Q: What is the target, and where does the binder sit on it? These are the starting sequences.

Target: MHRSISVMPPISKRSCEPMSVSPGLAAARSRESPTTRSIWIRGHSMKHESVKQASIPELAAAFEKAAELHGQASIEGKHRAANAQYANLSAAGRELRTRGEDGRSALTQLLRSSNPRVRLWAASHALDFAPELAEAELEHLAQGPAGLVRLDAEMTLSEWRAHTRSD

Binder: MYRFFERYVQYHFIWFLLMLLAEGKITVEQLQEKIEKELGYKSEKIDEAVEKLQKAVDKAKSEEEKIELVEKFFVEIVDIIIEEEEEKQ

The predicted pose of the binder on its target:
């Protein structure tokens, strides 16, 4: 049932659309994505309970590391590692967003990272609470050199605008 | 947000394969076979797009031009996937 996104690619026939975004890692244990069947696989780095118990600086560091490792795995074609790190960064980002202003500020601080992949995913997570700041960073990344980061920024912006501003 | 991030992981592998072609590390035929395996079906439009990518890469004068070509053809291939999967609904 893929249809809406003229630029955004659909998932292959093995599409598995994770459901919950709000509950952080609890949803991962209940099978839904991004954490469903992959919860066992992403055990390389962060476990559900340790995310809930981590400090905000630990969550920000985990987010940053996972974004770096996700980007590296993607350019190397390592599907399972990329998926695991994507799940890790998603879990840390969701938890930061639930930690009130201090957690959200940690995410917007990551928009200053020297690593464009960290900025990309920090902006993606900040769209919910700081859309003007996040969109500006995504637009900046979309004007950068050709490559996967620019493409992801364009796709993130397109998806966001299709679902929230719808014009 | 969640649904959005998961789609990117799925398409990053296709990007990786296109980069391998642009870098001369796989052939057109190998790329077409790998995409067919990922999709579970063979697409003549995608096979043609891959052939066009190879021809364009052969003329490219810089690494940056090759990456721009990969971006262009990635978008084209994604549009083909969307179109063909909508026809199967």
């Amino acid at each position: 049932m893929h249809r809406s996104i003229s630029v955004m690619p659909p998932i292959s026939k093995r599409s598995c659309e994770p459901m919950s975004v709000s509950p952080g890692l609890a949803a991962a244990r209940s099978r839904e994505s991004p954490t469903t069947r992959s919860i066992w696989i992403r055990g390389h780095s962060m476990k559900h309970e340790s995310v809930k118990q981590a400090s905000i600086p630990e969550l920000a560091a985990a987010f940053e590391k996972a974004a770096e490792l996700h980007g590296q795995a993607s350019i190397e074609g390592k599907h399972r590692a990329a998926n695991a790190q994507y799940a890790n960064l998603s879990a840390a980002g969701r938890e930061l967003r639930t930690r009130g202003e201090d957690g959200r500020s940690a995410l917007t601080q990551l928009l200053r990272s020297s690593n464009p992949r960290v900025r990309l995913w920090a902006a993606s997570h900040a769209l919910d609470f700081a859309p003007e700041l996040a969109e500006a960073e995504l637009e900046h990344l979309a004007q950068g050199p050709a490559g996967l980061v620019r493409l992801d920024a364009e796709m993130t912006l397109s998806e966001w605008r299709a679902h929230t501003r719808s014009d | 947000m969640y649904r959005f991030f998961e789609r990117y992981v799925q398409y990053h592998f296709i990007w990786f394969l296109l980069m391998l072609l642009a870098e001369g590390k796989i052939t057109v035929e190998q790329l077409q076979e790998k995409i067919e395996k990922e999709l579970g079906y063979k697409s003549e439009k995608i096979d043609e797009a891959v052939e066009k990518l190879q021809k364009a890469v052969d003329k490219a004068k810089s690494e940056e031009e090759k990456i721009e070509l990969v971006e262009k053809f990635f978008v084209e291939i994604v549009d083909i996937i969307i179109e063909e999967e909508e026809e199967k609904q």

A: The target is a DUF2019 domain-containing protein from Corallococcus. Its site is mostly helical and includes a stretch from Ser74 to Asn83, Trp121, and a loop and helix running from Ala146 to Met155. The 89-residue minibinder meets it mainly through helices 1 and 4. All structures and binding effects described here are computed, not measured.

Q: The first round is Phe16Leu, in the binder's helix 1. What happens?

A: Predicted affinity falls. Phe16 rests against the target's Glu76 and Gly77, and with leucine the binder has no reliable placement. A flat ring may cover the exposed backbone around a glycine better than a shorter, branched side chain does. The starting design remains the running best.

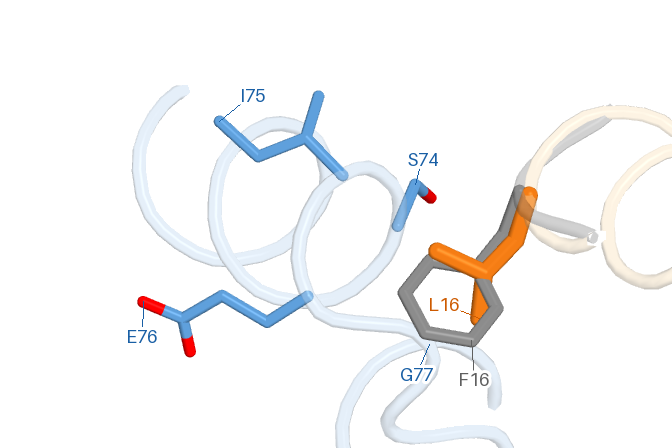
Phe16Leu near target Ser74, Ile75, Glu76 and Gly77, with the old side chain gray, the new one orange and target residues blue. Each close-up shows one of several predicted models, with close polar atoms joined by dashes; the description keeps to bonds found in a majority of the models.

Q: What about Glu68Gly, in helix 4?

A: Predicted affinity holds steady. The binder shifts, but either residue only grazes target Ala146, so the glutamate seems to contribute little here. Replacements that merely tie are not carried forward.

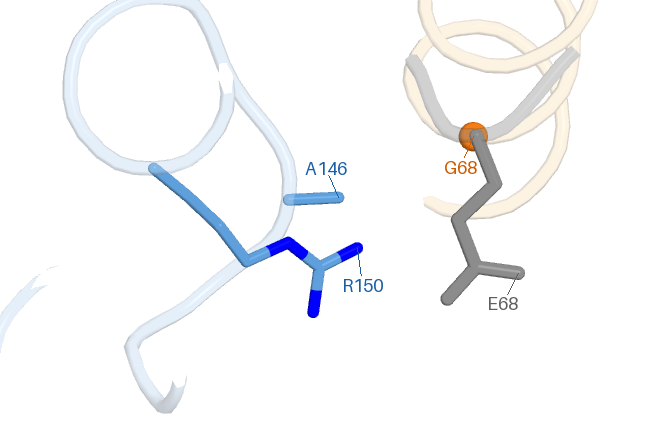
Glu68Gly beside target Ala146 and Arg150.

Q: And Glu86Val, near the end of that helix?

A: There is no real change in predicted affinity. The pose moves, but neither side chain keeps in contact with the target.

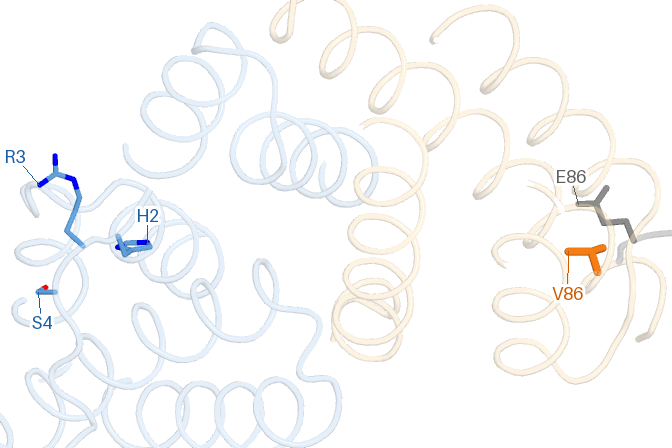
Glu86Val with target His2, Arg3 and Ser4.

Q: How does Phe13Ile fare in helix 1?

A: Predicted affinity falls. Phe13 lies against target His79, while the isoleucine variant cannot be placed with confidence. The likely loss is packing between two rings, which isoleucine cannot reproduce.

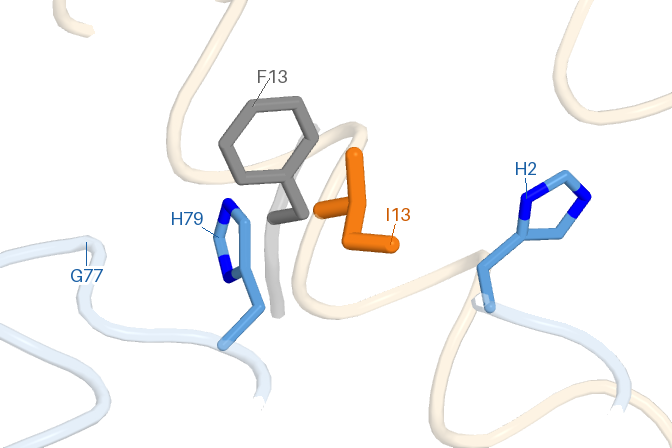
Phe13Ile near target Gly77 and His79.

Q: What does Ile67Glu do in helix 4?

A: It leaves predicted affinity about level. Ile67 touches target Ala146, whereas glutamate finds no lasting partner, and in the shifted pose the binder's Trp15 leaves target Gly147. Both contacts appear dispensable.

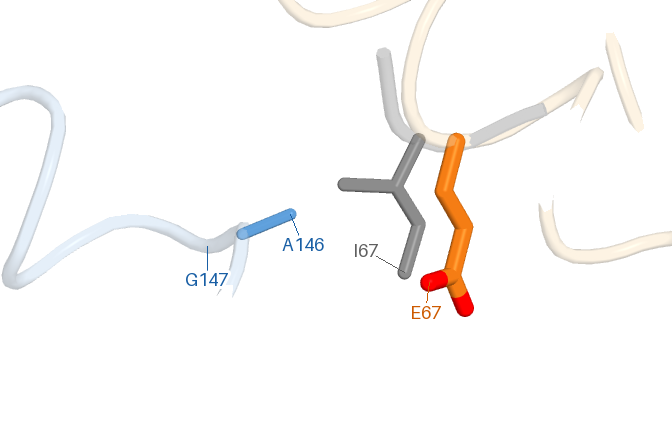
Ile67Glu beside target Ala146 and Gly147.

Q: The next round combines His12Ser and Phe16Lys in helix 1 with Phe74Trp and Ile82Asp in helix 4. What is the result?

A: Predicted affinity falls sharply, and no dependable pose emerges. In the running best, His12 hydrogen-bonds to target Ser74 and Asp152, Phe16 covers target Glu76 and Gly77, and Phe74 meets target Leu151, while Ile82 has no stable contact. Three interface residues change at once, so the blame cannot be assigned to any one.

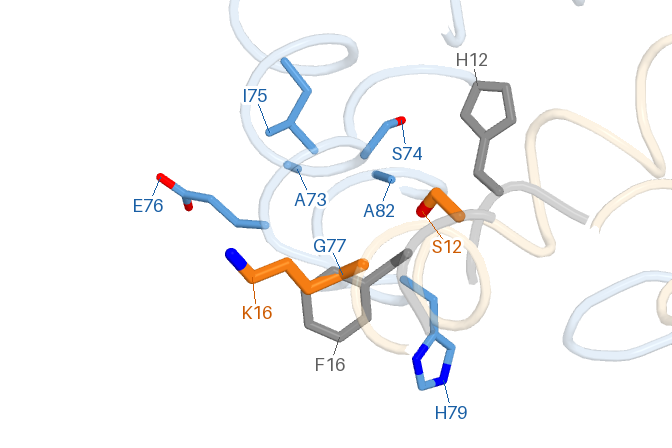
His12Ser and Phe16Lys near target Ser74, Glu76, Gly77 and His79.

Q: What about His12Leu alone?

A: Here too, predicted affinity falls steeply. Histidine leans on target Leu148 as well as bonding to Ser74 and Asp152, and the leucine variant has no convincing placement. Leucine cannot make those side-chain hydrogen bonds, and it probably leaves the target's aspartate covered without a polar partner.

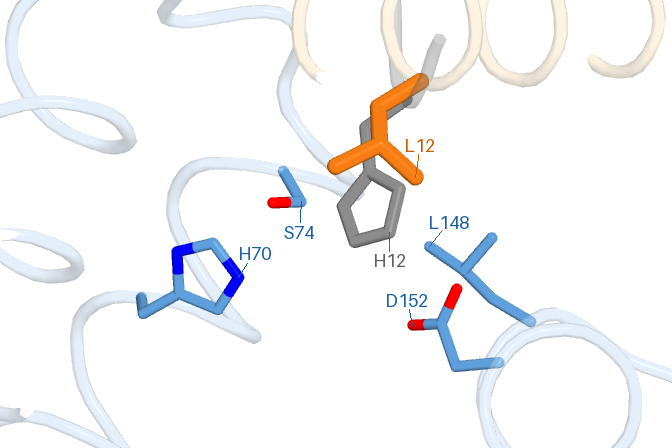
His12Leu among target His70, Ser74, Leu148 and Asp152.

Q: What follows from Tyr8Thr, a turn earlier in helix 1?

A: Predicted affinity is essentially unchanged. Tyrosine contacts target Trp121 and Asp152, and threonine keeps only Trp121. As the binder shifts, its Phe4 reaches target Asp152 and makes a backbone hydrogen bond to Glu159, while its Val9 meets target Ala82. These gains may offset the smaller side chain.

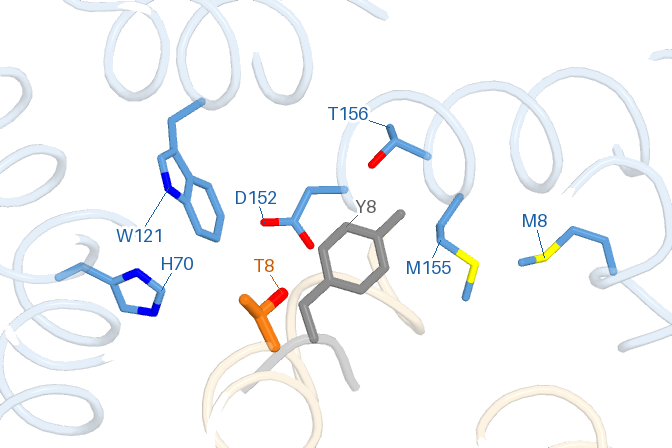
Tyr8Thr near target Trp121, Asp152 and Met155.

Q: How do Phe16Met, Glu38Asn, Glu68Met and Glu71His fare together?

A: Predicted affinity stays about the same, although the pose is different. Met16 lies against target Ile75 instead of Glu76 and Gly77. Asn38, in helix 2, now brushes target His79, and Met68 has no steady contact. In helix 4, Glu71 touches target Ala146, hydrogen-bonds to the Gly147 backbone and forms a salt bridge with Arg150. His71 trades these for packing against target Leu151 and a hydrogen bond to Glu154. Phe16 and Glu71 are thus replaceable, at least in this combination.

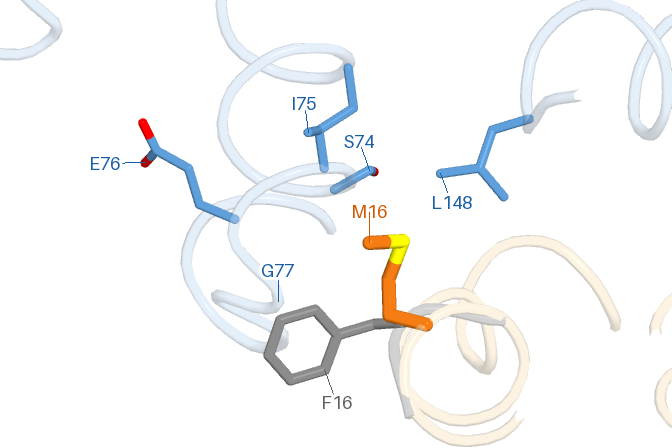
Phe16Met beside target Ile75, Glu76 and Gly77.

Q: What happens with Glu86Leu?

A: Predicted affinity hardly moves, though the pose shifts. Like glutamate and valine, leucine makes no lasting target contact from this end of helix 4.

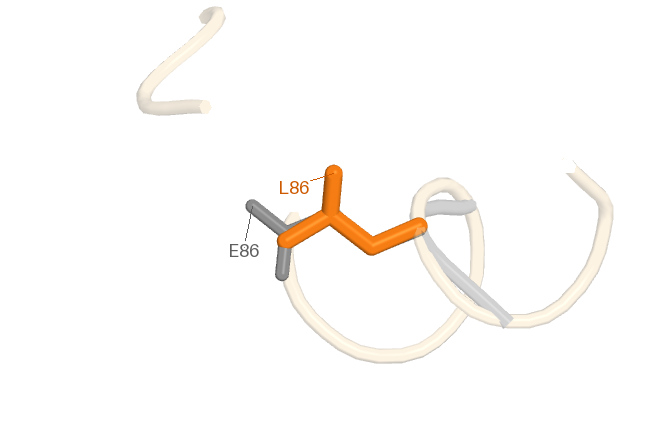
Glu86Leu, with no target residue close enough to be drawn.

Q: And the round with Tyr8Trp, Tyr11Leu, Glu71Leu and Glu85Asp?

A: With these four, predicted affinity falls. Trp8 keeps target Trp121 and exchanges Asp152 for Tyr86. Leu11 newly grazes target Met155, and position 85 stays out of contact. Leu71 gives up the glutamate's contacts to rest on target Leu151, while the binder's Glu68 takes over the salt bridge with target Arg150. This mix of gains and losses does not clearly explain the fall.

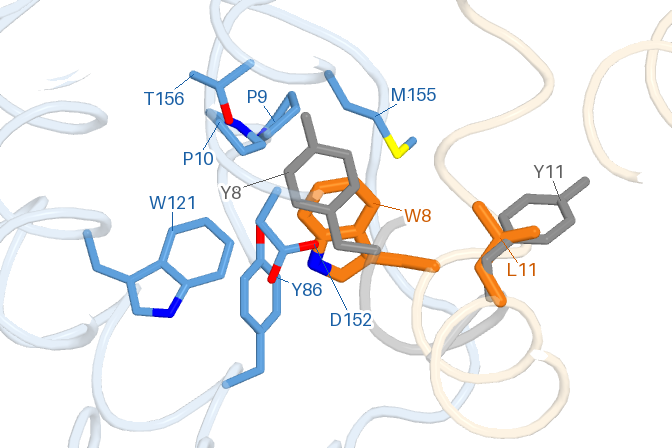
Tyr8Trp and Tyr11Leu near target Tyr86, Trp121, Asp152 and Met155.

Q: What does Tyr2Ile do in the binder's opening loop?

A: It makes little difference to predicted affinity. In a shifted pose, isoleucine touches target Glu159, whereas tyrosine has no steady partner. A nonpolar contact with a charged residue probably offers little.

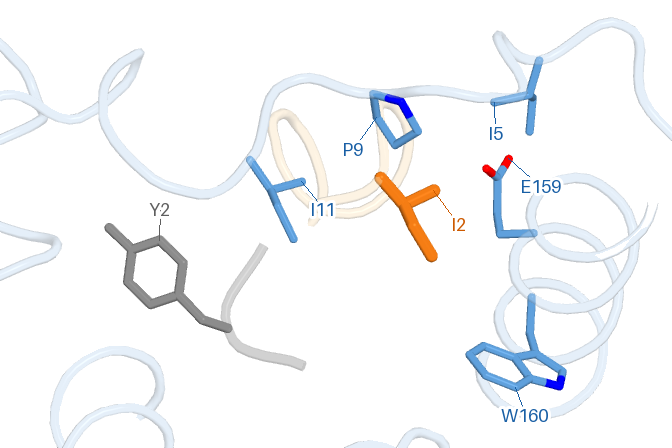
Tyr2Ile near target Ile11, Glu159 and Trp160.

Q: How about Trp15Ser, in helix 1?

A: Predicted affinity falls a long way. Tryptophan spreads across target Gly147, Leu148 and Leu151, and with serine the binder's placement becomes uncertain. A small polar side chain presumably leaves this hydrophobic patch uncovered.

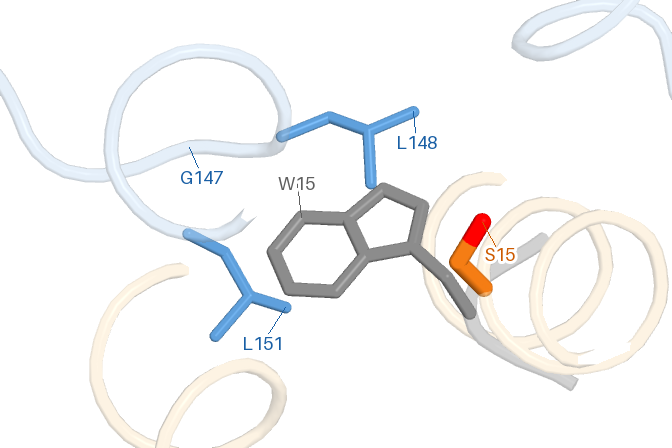
Trp15Ser beside target Gly147, Leu148 and Leu151.

Q: And Phe74Leu, in helix 4?

A: Predicted affinity remains comparable. Both side chains reach target Leu151. The binder shifts so that its Trp15 loses target Gly147 and Leu151, but its Val9 gains target Ala82 and its Glu68 pairs with target Arg150, which may compensate.

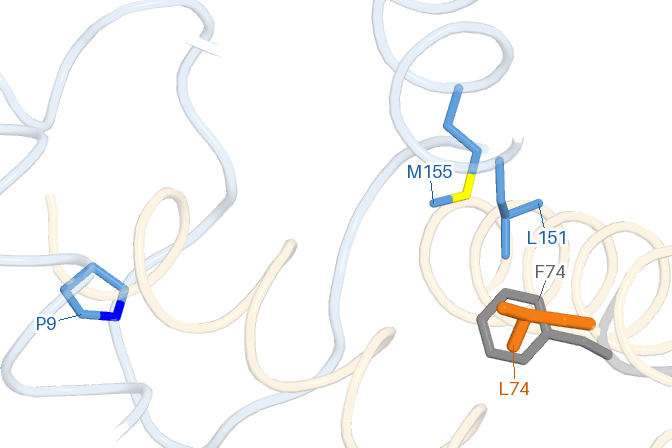
Phe74Leu near target Leu151 and Met155.

Q: What comes of His12Arg?

A: Predicted affinity rises sharply, and this variant replaces the starting design as the running best. Arginine still sits against target Ser74 and Leu148, but a salt bridge to Asp152 replaces the histidine's hydrogen bonds. Its long stem and positive tip plausibly suit an acid beside a nonpolar surface, where leucine offers only packing. The pose also shifts: the binder's Met1 gains target Asp128, and its Phe5 gains target Asp152 and Thr156. Meanwhile its Phe4, Tyr8 and Val9 lose target Met155, Trp121 and Asn83, respectively.

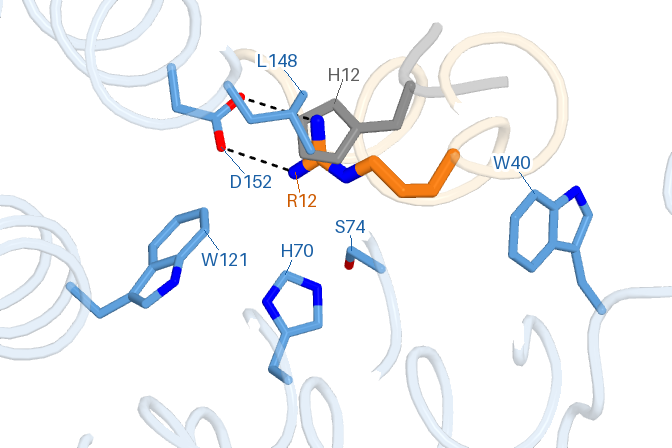
His12Arg among target Ser74, Trp121, Leu148 and Asp152.

Q: With Arg12 in place, what do Met1Ser, Phe5Leu, Gln10Gly and Glu71Met do?

A: Predicted affinity rises, and all four are carried forward. In the opening loop, Ser1 drops the methionine's contacts with target Arg97 and Asp128, while Leu5 keeps target Trp121, Asp152 and Met155 but loses Thr156. Gly10, in helix 1, gives up faint contacts with target Pro9 and Asn83. Met71 loses the glutamate's hydrogen bond and salt bridge and lies along target Ala146, Arg150 and Leu151. A flexible nonpolar chain may suit that surface, but the pose shifts and no replacement is tested alone, so the credit belongs to the set.

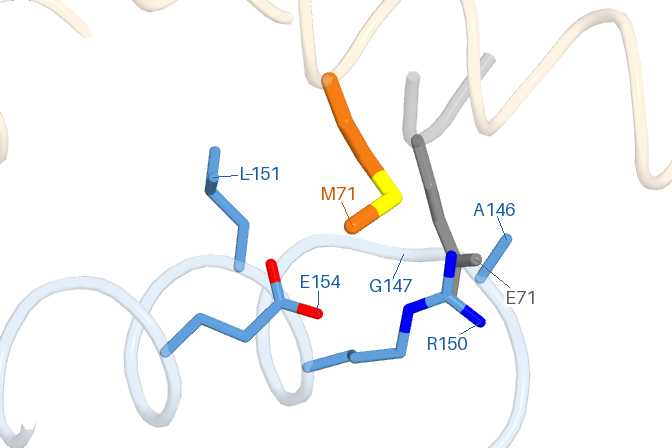
Glu71Met beside target Ala146, Arg150 and Leu151.

Q: Which design is best overall?

A: The one carrying Met1Ser, Phe5Leu, Gln10Gly, His12Arg and Glu71Met. Its predicted affinity is far above the starting design's, and its interface is modelled with confidence.

Its sequence is: SYRFLERYVGYRFIWFLLMLLAEGKITVEQLQEKIEKELGYKSEKIDEAVEKLQKAVDKAKSEEEKIELVMKFFVEIVDIIIEEEEEKQ

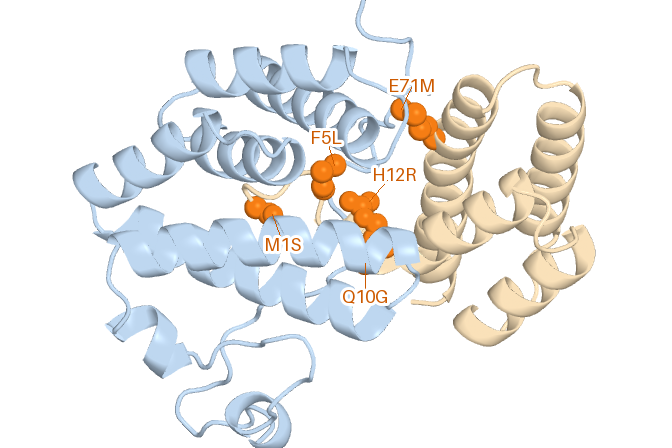
The whole final complex, with the target pale blue, the binder pale orange and side chains that differ from the start as orange spheres.

Q: So what does this target want from a binder?

A: The predictions favor an interface built on the binder's helix 1. Position 12 does best with arginine, whose positive charge pairs with target Asp152. Around it, they favor aromatic side chains: Trp15 over target Gly147 and Leu148, Phe13 against target His79, and Phe16 on target Glu76 and Gly77, although methionine at 16 is tolerated in one combination.

The supporting positions allow more variety. In the best design, the binder's Leu5 covers target Trp121 and Met155, its Met71 and Phe74 meet target Leu151, and its Glu68 pairs with target Arg150. The single replacements at binder positions 2, 8, 67, 68, 74 and 86 leave the starting design's predicted affinity about level. What the predictions disfavor is a nonpolar residue such as leucine at 12, a small polar one at 15, or a branched aliphatic side chain in place of the ring at 13 or 16.